# Tuning an antibody Fv against an ArsR-type domain

The target was an HTH arsR-type domain-containing protein from the Terrabacteria group: MSKVTSVEFAKALADETRQKIMQACCCRGRAVNELVEEMGVSQPTVSHHLAILKEAGLVDVRHEGKQTFYTLNQSRMVACCGQLMVTFAPQEKATAAVSKVVA

The starting binder was an antibody Fv: VH: EVQLVQSGAEVKEPGSSVKVSCKASGGNFKLYSISWVRQAPGQGLEWMGVIFPLNGGANYAQKFQGRVTITADESTTTVYMELSSLRSDDTALYYCARRSLLALVPELRPKVKHPWGQGTLVTVSS VL: AIRMTQSPSSLSASVGDRVTITCRASQSIRDDLNWYQQKPGKAPKVLIYGASYLQSGVPSRFSGSGSGTDFTLTISRLQPEDFATYYCQQDFSDFWSFGGGTKVEIK

Modelled complex:
Amino acid sequence: MSKVTSVEFAKALADETRQKIMQACCCRGRAVNELVEEMGVSQPTVSHHLAILKEAGLVDVRHEGKQTFYTLNQSRMVACCGQLMVTFAPQEKATAAVSKVVA
Amino acid sequence: EVQLVQSGAEVKEPGSSVKVSCKASGGNFKLYSISWVRQAPGQGLEWMGVIFPLNGGANYAQKFQGRVTITADESTTTVYMELSSLRSDDTALYYCARRSLLALVPELRPKVKHPWGQGTLVTVSS
Amino acid sequence: AIRMTQSPSSLSASVGDRVTITCRASQSIRDDLNWYQQKPGKAPKVLIYGASYLQSGVPSRFSGSGSGTDFTLTISRLQPEDFATYYCQQDFSDFWSFGGGTKVEIK
């Protein structure tokens, strides 16, 4: 699984609408029209945020028939959060637990 | 040590369902994803789906969408794969495979283990 | 789905030979490419992860290279125990895909 720097991850998180889109994509594939309806913003706005998430590697994109589906990449999300913990809280019990899990 | 132990071989009739278990021992169950991969006799590896025990979310390959269900029981650290409407071309060795979600943390990469279960042979009689 | 095209499908080589196996992705997968070895009757075993990182316990004669769409597994001095089938696999996506495999036969 490729790296996303902590700066790239922070930039991807730095928008309220984009965070809502990430939450909506968490646990199943979502089509663009579904997200437009749920977010209450224009389709170009949703597509813009999805492009940012795709470039950051935070969503998986699949084409099924004529529709495109987006699912949050859960592996990369957990890895990015773990990287932040290792970087900024190295002495905390939660960070030590993260380091031990892979052993 | 992390180990994945799968349930035993099964012989099934066409049209029935099979549920294969995969018990994960060791490590933190919620910090791994568990994928199911099958291999028909003489064939390559075919990914079926993945579960993330942290939130119970599952992703399925389009080919199996509607026929496969992957679930997790945190209390027993066991993942299940159920395949319905079986046909003869579902005869295969079914593997569970674990991946650490923390494998992307550079300081942890050299220590990461990637265990696979021993495989469960499912034979669908013709 | 991300398609992985692996070549060759089989090859024959002698002990000591340098063996090269290639894998091409249908879109960029950055360096999220793993190589597996599978011997008859056994589960697949990870050799290389992240395109080029050697898994612990794997002999140094195995190496991986590439990024983006084109990847290579190299065995610098083939040994008798390297008779096996090799698979590439992308985990760029949580929706995995495998190459078709390369069966390596010892002459």

Numbering runs sequentially along each chain. Binder residues are marked HC (heavy chain) or LC (light chain); unmarked residues are the target's. Every structure and outcome here was computed, and nothing was measured.

The site comprised the N-terminus, a strand bearing Asp60 and Arg62, the Asn73–Val78 stretch, and a C-terminal helix bearing Val101 and Val102. Each round modified the baseline, the best design so far.

## The light-chain loops and the N-terminus

Round 1 combined HC N59R with LC D31G, D32L and D94Q. HC Asn59 had grazed Thr71, LC Asp31 touched Ser2, and LC Asp32 bonded to Met1, Ser2 and Arg76. LC Asp94 had hydrogen-bonded to Asp60, Gln74 and Ser75. Against the target, these substitutions made for a far worse predicted binder. No reliable pose emerged, perhaps because two polar anchors changed together.

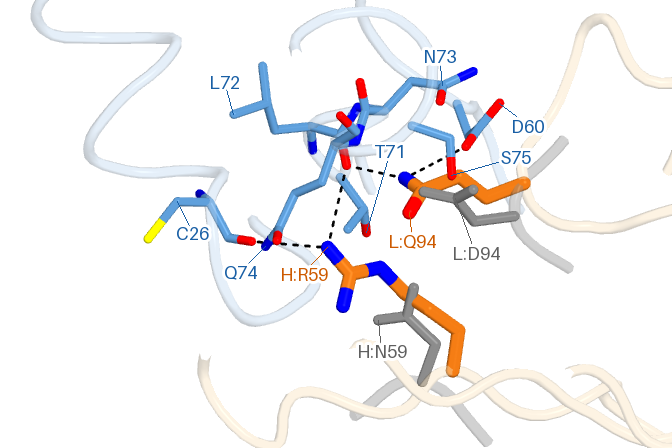
LC D94Q and HC N59R near Asp60, Thr71 and Ser75, with old side chains gray, new ones orange and target residues blue. Only one of the repeated predictions is pictured each time, with dashes for its possible hydrogen bonds; the text goes by what most predictions agree on, which may be fewer bonds.

Round 2 tried HC N28T, L31F and P53L with LC D32Y. HC Asn28 and Leu31 had rested on Val101, HC Pro53 lacked steady contact, and LC Asp32 had formed a salt bridge with Arg76. The variant was predicted to bind more strongly and became the baseline. LC Tyr32 packed against Lys3 and Arg76 and hydrogen-bonded to Val4's backbone, while LC Arg30 gained a salt bridge with Glu8. The new HC residues touched little. An aromatic ring may suit the long stems of lysine and arginine, although its contribution was not isolated.

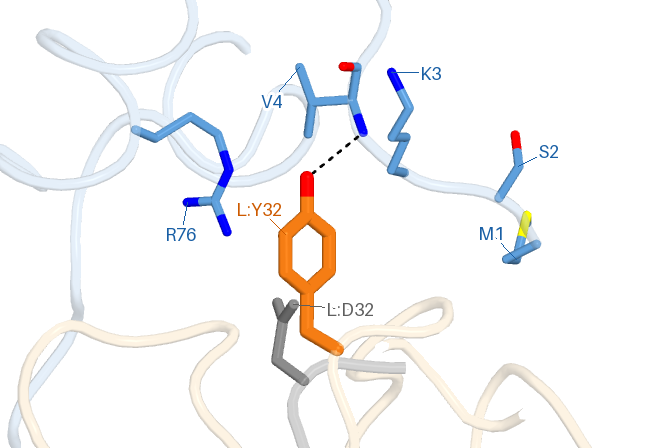
LC D32Y beside Lys3, Val4 and Arg76.

Round 3 introduced HC S100R and LC R30Y, F92Y and D94N. HC Ser100 had no steady partner, LC Arg30 paired with Glu8, LC Phe92 lay against Gly57 and Arg76, and LC Asp94 bonded to Ser75. This variant was a far weaker predicted binder, with an uncertain pose. Removing two interface charges may have been responsible.

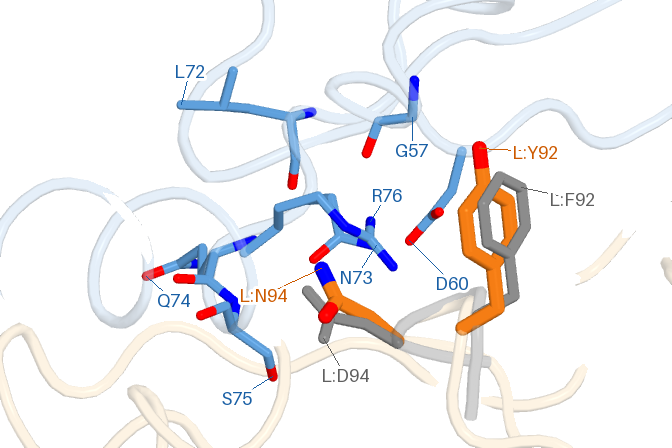
LC D94N and F92Y near Gly57, Ser75 and Arg76, overlaid on the baseline pose.

Round 4 paired HC V112L with the reversion LC Y32D. HC Val112 had brushed Val102, and LC Tyr32 had engaged Lys3, Val4 and Arg76. The pair made for a worse binder in the model. HC Leu112 packed on Val102 and LC Asp32 regained its salt bridge, but the tyrosine's contacts with Lys3 and Val4 disappeared. This suggested that the ring was worth more than the charge.

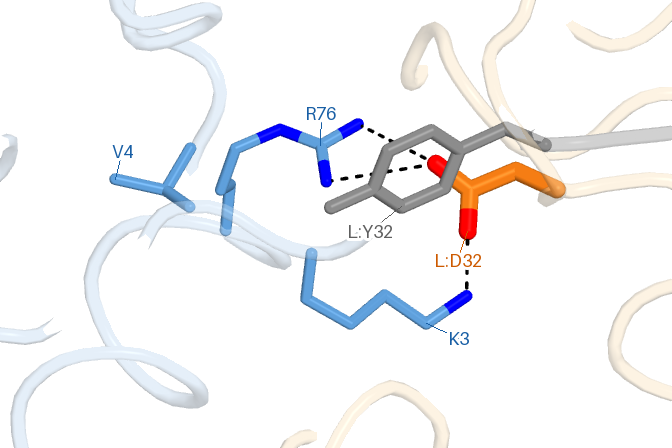
LC Y32D beside Lys3, Val4 and Arg76.

Round 5 combined HC F31L, E107G and K111G with LC D94S. HC Phe31 had grazed Val101, HC Glu107 and Lys111 lacked steady contacts, and LC Asp94 held Gln74 and Ser75. The variant was expected to bind far less strongly, and no dependable pose was found. Serine may have been too short, or the glycines may have loosened CDR-H3.

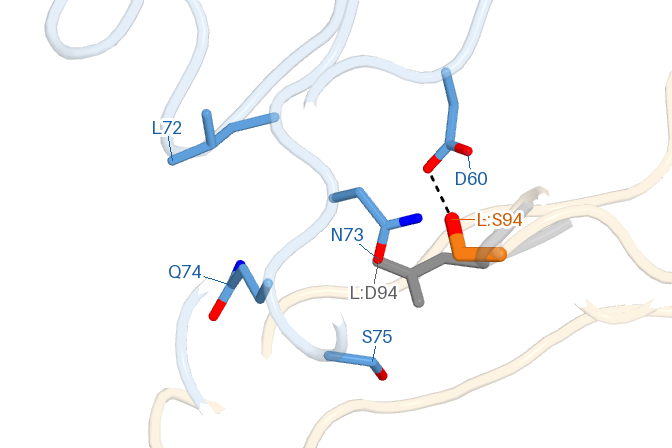
LC D94S near Asp60, Gln74 and Ser75.

Round 6 tested HC A103M and V112A with LC R30V and S93N. HC Ala103 and Val112 had touched little, whereas LC Arg30 reached Ser2, Val4, Glu8 and Glu55, and LC Ser93 hydrogen-bonded to Asp60. The result was a far weaker computed binder whose placement was unresolved. Valine's lack of arginine's reach and charge was one plausible cause.

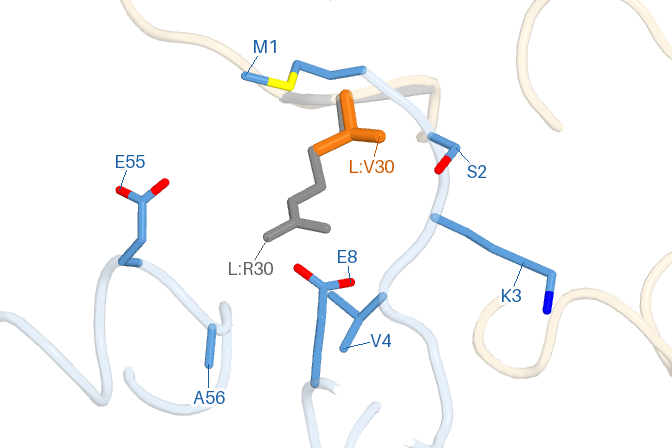
LC R30V near Ser2, Glu8 and Glu55, overlaid on the baseline pose.

## The helical face and its neighbours

Round 7 brought HC L102Y, V105L and V112M with LC D31N. HC Leu102 had packed against Val78 and Val98, HC Val105 and Val112 touched little, and LC Asp31 met Ser2 and Lys3. These changes made for a far worse predicted binder. HC Leu105 reached Val86, Ser99 and Val102, but HC Tyr102 and Met112 held no steady contact, and LC Asn31 kept only Ser2. Tyrosine may have fitted poorly against the valines.

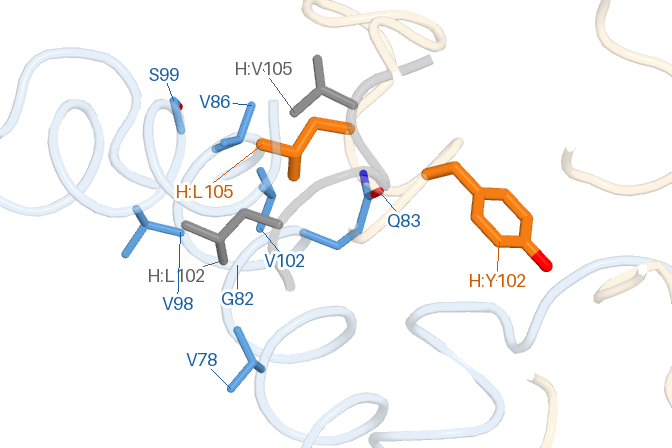
HC V105L and L102Y near Val78, Val86, Val98 and Val102.

Round 8 combined HC T28V and R109K with LC R30N and D94P. HC Thr28 had no steady partner, HC Arg109 sat against the like-charged Lys3, and LC Arg30 and Asp94 bonded to Glu8 and Ser75, respectively. The variant was modelled to bind far less strongly, without a trustworthy pose. Both LC side-chain bonds were probably forfeited, and proline also lacks a backbone hydrogen-bond donor.

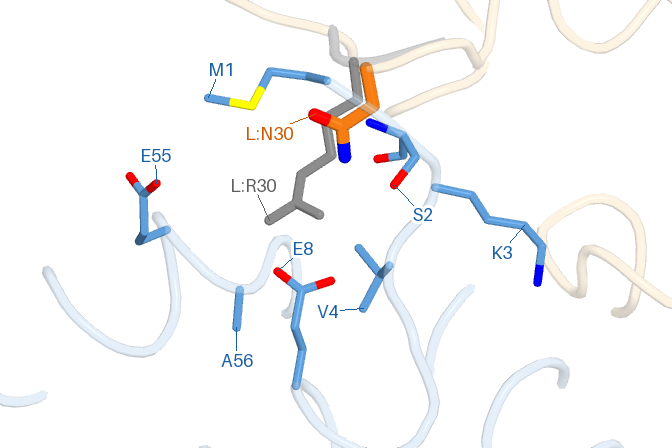
LC R30N near Ser2, Glu8 and Glu55, overlaid on the baseline pose.

Round 9 paired HC F52Q and V112M, where the old residues had packed on Gln74 and skimmed Val102, respectively. This variant was a weaker predicted binder. Both replacements packed on those same partners, but LC Asp94 lost its bond to Ser75's backbone. Flexible glutamine may have supported this region less well than a ring.

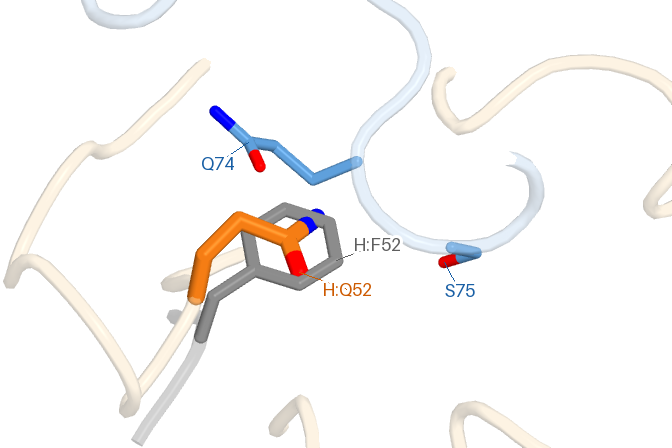
HC F52Q beside Gln74 and Ser75.

Round 10 tried HC T28I, Y32R and L101W with LC D94N. HC Thr28 lacked steady contact, HC Tyr32 lay on Val101, HC Leu101 covered Ser75 and Val78, and LC Asp94 bonded to Gln74 and Ser75. The set made for a far worse computed binder with no convincing pose. Tryptophan may have crowded the helix, though replacing LC Asp94 was again a suspect.

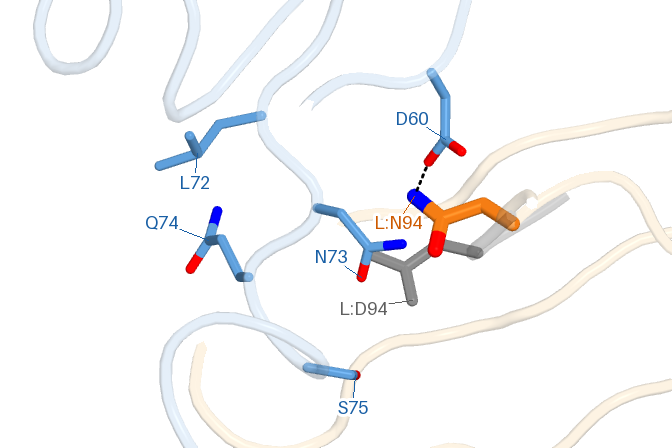
LC D94N near Asp60, Gln74 and Ser75.

## The strand and the Gln74 region

Round 11 tested HC L108Y and LC F95Y. HC Leu108 had grazed Ser99, and LC Phe95 rested on Asp60 and Arg62. The variant was predicted to bind about as strongly as the baseline and was not kept. HC Tyr108 hydrogen-bonded to Ser99 and packed on Val102, LC Tyr95 bonded to Arg62, and HC Gln62 left Glu64. The new bonds may merely have replaced bonds to water.

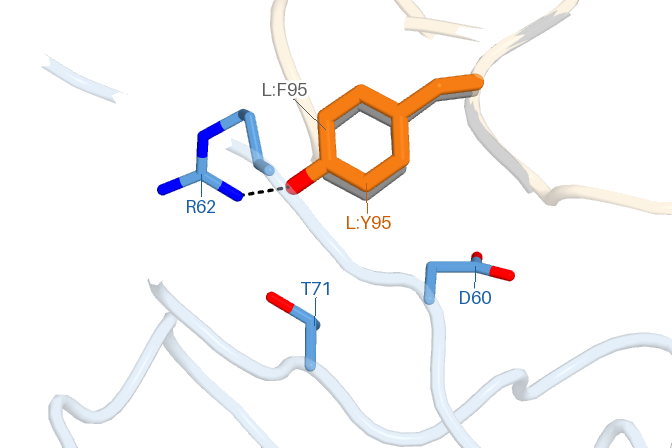
LC F95Y beside Asp60 and Arg62.

Round 12 paired HC G57S with LC Y53N. HC Gly57 had only brushed Gln74, and LC Tyr53 had no steady contact. This variant was a stronger predicted binder and became the baseline. HC Ser57 packed on Cys27 and hydrogen-bonded to Gln74, while LC Asn53 stayed out of contact. The small polar serine was the likelier contributor.

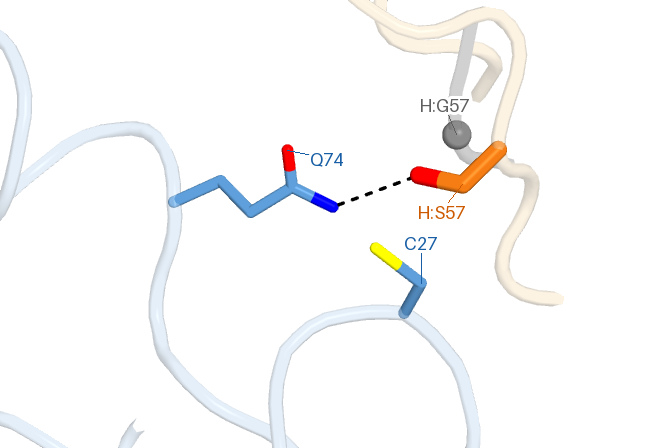
HC G57S beside Cys27 and Gln74.

## Around Lys3 and Arg76

Round 13 introduced HC L104D and H114Y. HC Leu104 had packed against Lys3 and Ala79, while HC His114 lacked a steady partner. The pair made for a far worse predicted binder, with no settled pose. Placing a charge beside nonpolar Ala79 may have been costly in this loop.

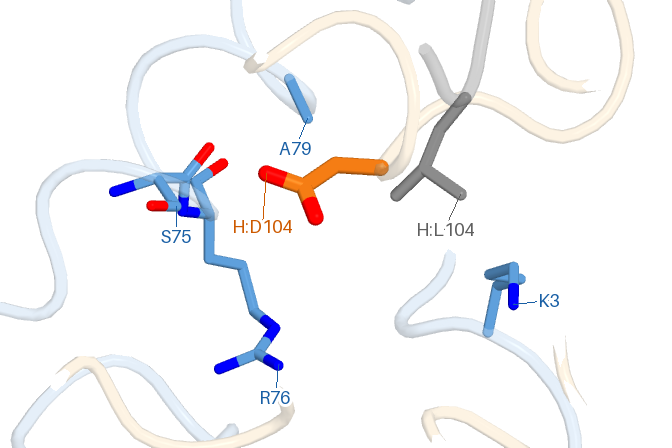
HC L104D near Lys3 and Ala79, overlaid on the baseline pose.

Round 14 repeated HC L104D and H114Y, adding HC R98P and R99K. HC Arg98 had no steady contact, and HC Arg99 skimmed Ser75. The variant was predicted to bind more strongly than the baseline and replaced it. HC Asp104 formed a salt bridge with Lys3, and HC Val105 shifted from Val86 to Ala79 and Gln83. The two added substitutions accounted for the difference from round 13 despite barely contacting the target, perhaps by reshaping CDR-H3 to present the aspartate.

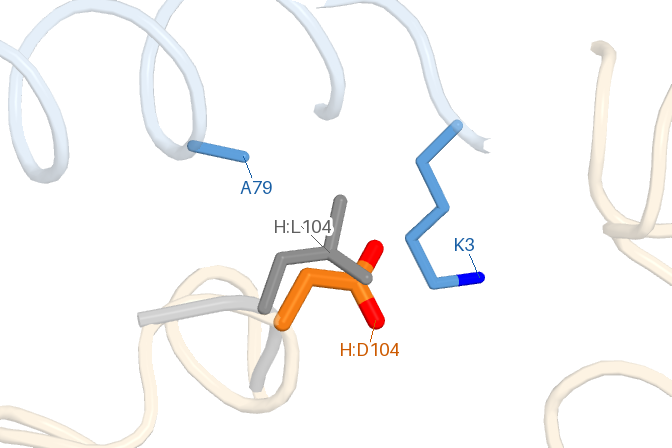
HC L104D beside Lys3 and Ala79.

Round 15 combined HC L54M and L102Y with LC S93E and D94S. Both HC leucines had touched Val78, the first only lightly, and both LC residues had hydrogen-bonded to Asp60. This variant was a far weaker modelled binder and could not be placed reliably. The glutamate may have repelled Asp60, compounding the loss of LC Asp94.

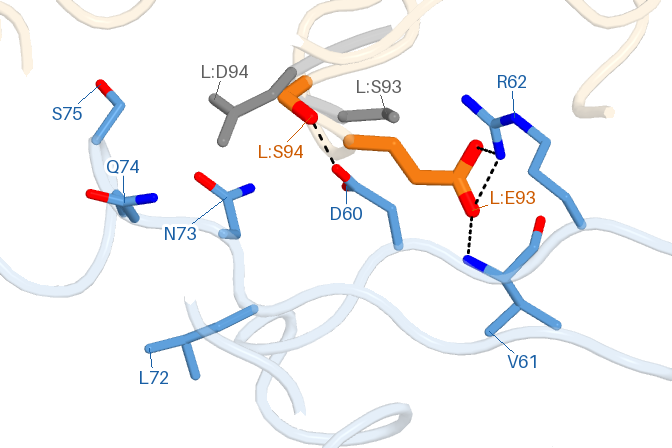
LC D94S and S93E near Asp60, Arg62 and Ser75.

Round 16 tested HC F52R and S57V with LC D31T and F92M. HC Phe52 and Ser57 had engaged Gln74, LC Asp31 paired with Lys3, and LC Phe92 packed on Gly57 and Arg76. These substitutions made for a far worse predicted binder. HC Arg52 still touched Gln74, but HC Val57 lost that hydrogen bond and LC Met92 kept only backbone bonds. Both salt bridges to Lys3 vanished, so the damage was probably cumulative.

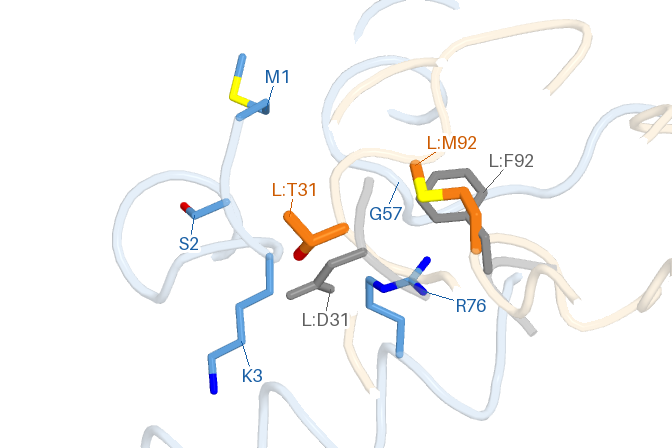
LC F92M and D31T near Lys3, Gly57 and Arg76.

## What the predictions favored

The best design came from round 14 and was predicted to bind far better than the start. It carried HC N28T, L31F, P53L, G57S, R98P, R99K, L104D and H114Y, plus LC D32Y and Y53N.

Its sequence was: VH: EVQLVQSGAEVKEPGSSVKVSCKASGGTFKFYSISWVRQAPGQGLEWMGVIFLLNGSANYAQKFQGRVTITADESTTTVYMELSSLRSDDTALYYCAPKSLLADVPELRPKVKYPWGQGTLVTVSS VL: AIRMTQSPSSLSASVGDRVTITCRASQSIRDYLNWYQQKPGKAPKVLIYGASNLQSGVPSRFSGSGSGTDFTLTISRLQPEDFATYYCQQDFSDFWSFGGGTKVEIK

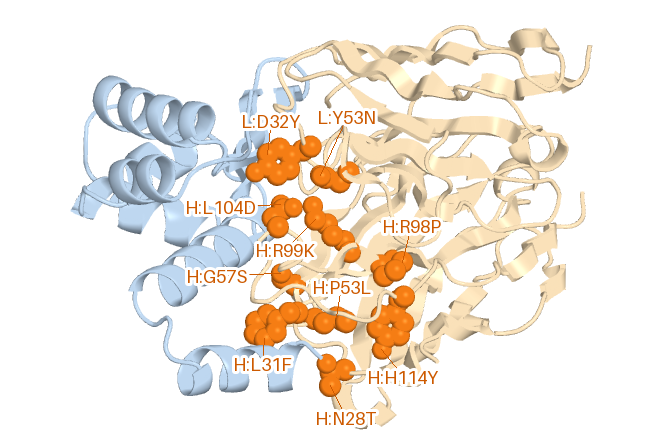
The whole final complex, with the target pale blue, the binder pale orange and side chains differing from the start as orange spheres.

At the N-terminus, the predictions favored complementary charges: LC Arg30 for Glu8, and LC Asp31 and HC Asp104 for Lys3. HC Asp104 succeeded only alongside HC Pro98 and Lys99. They favored rings at LC Tyr32 and Phe92 against Arg76, and at HC Phe52 against Gln74. Small hydrogen-bonding side chains suited HC Ser57 at Gln74 and LC Ser93 at Asp60, while aliphatic HC Leu101 and Leu102 suited Val78.

Replacing LC Asp94 or Arg30 looked riskiest. Every such variant lost its predicted pose, although each carried other substitutions too. The models also cautioned against larger aromatics facing Val78, and against assuming that extra hydrogen bonds would improve binding.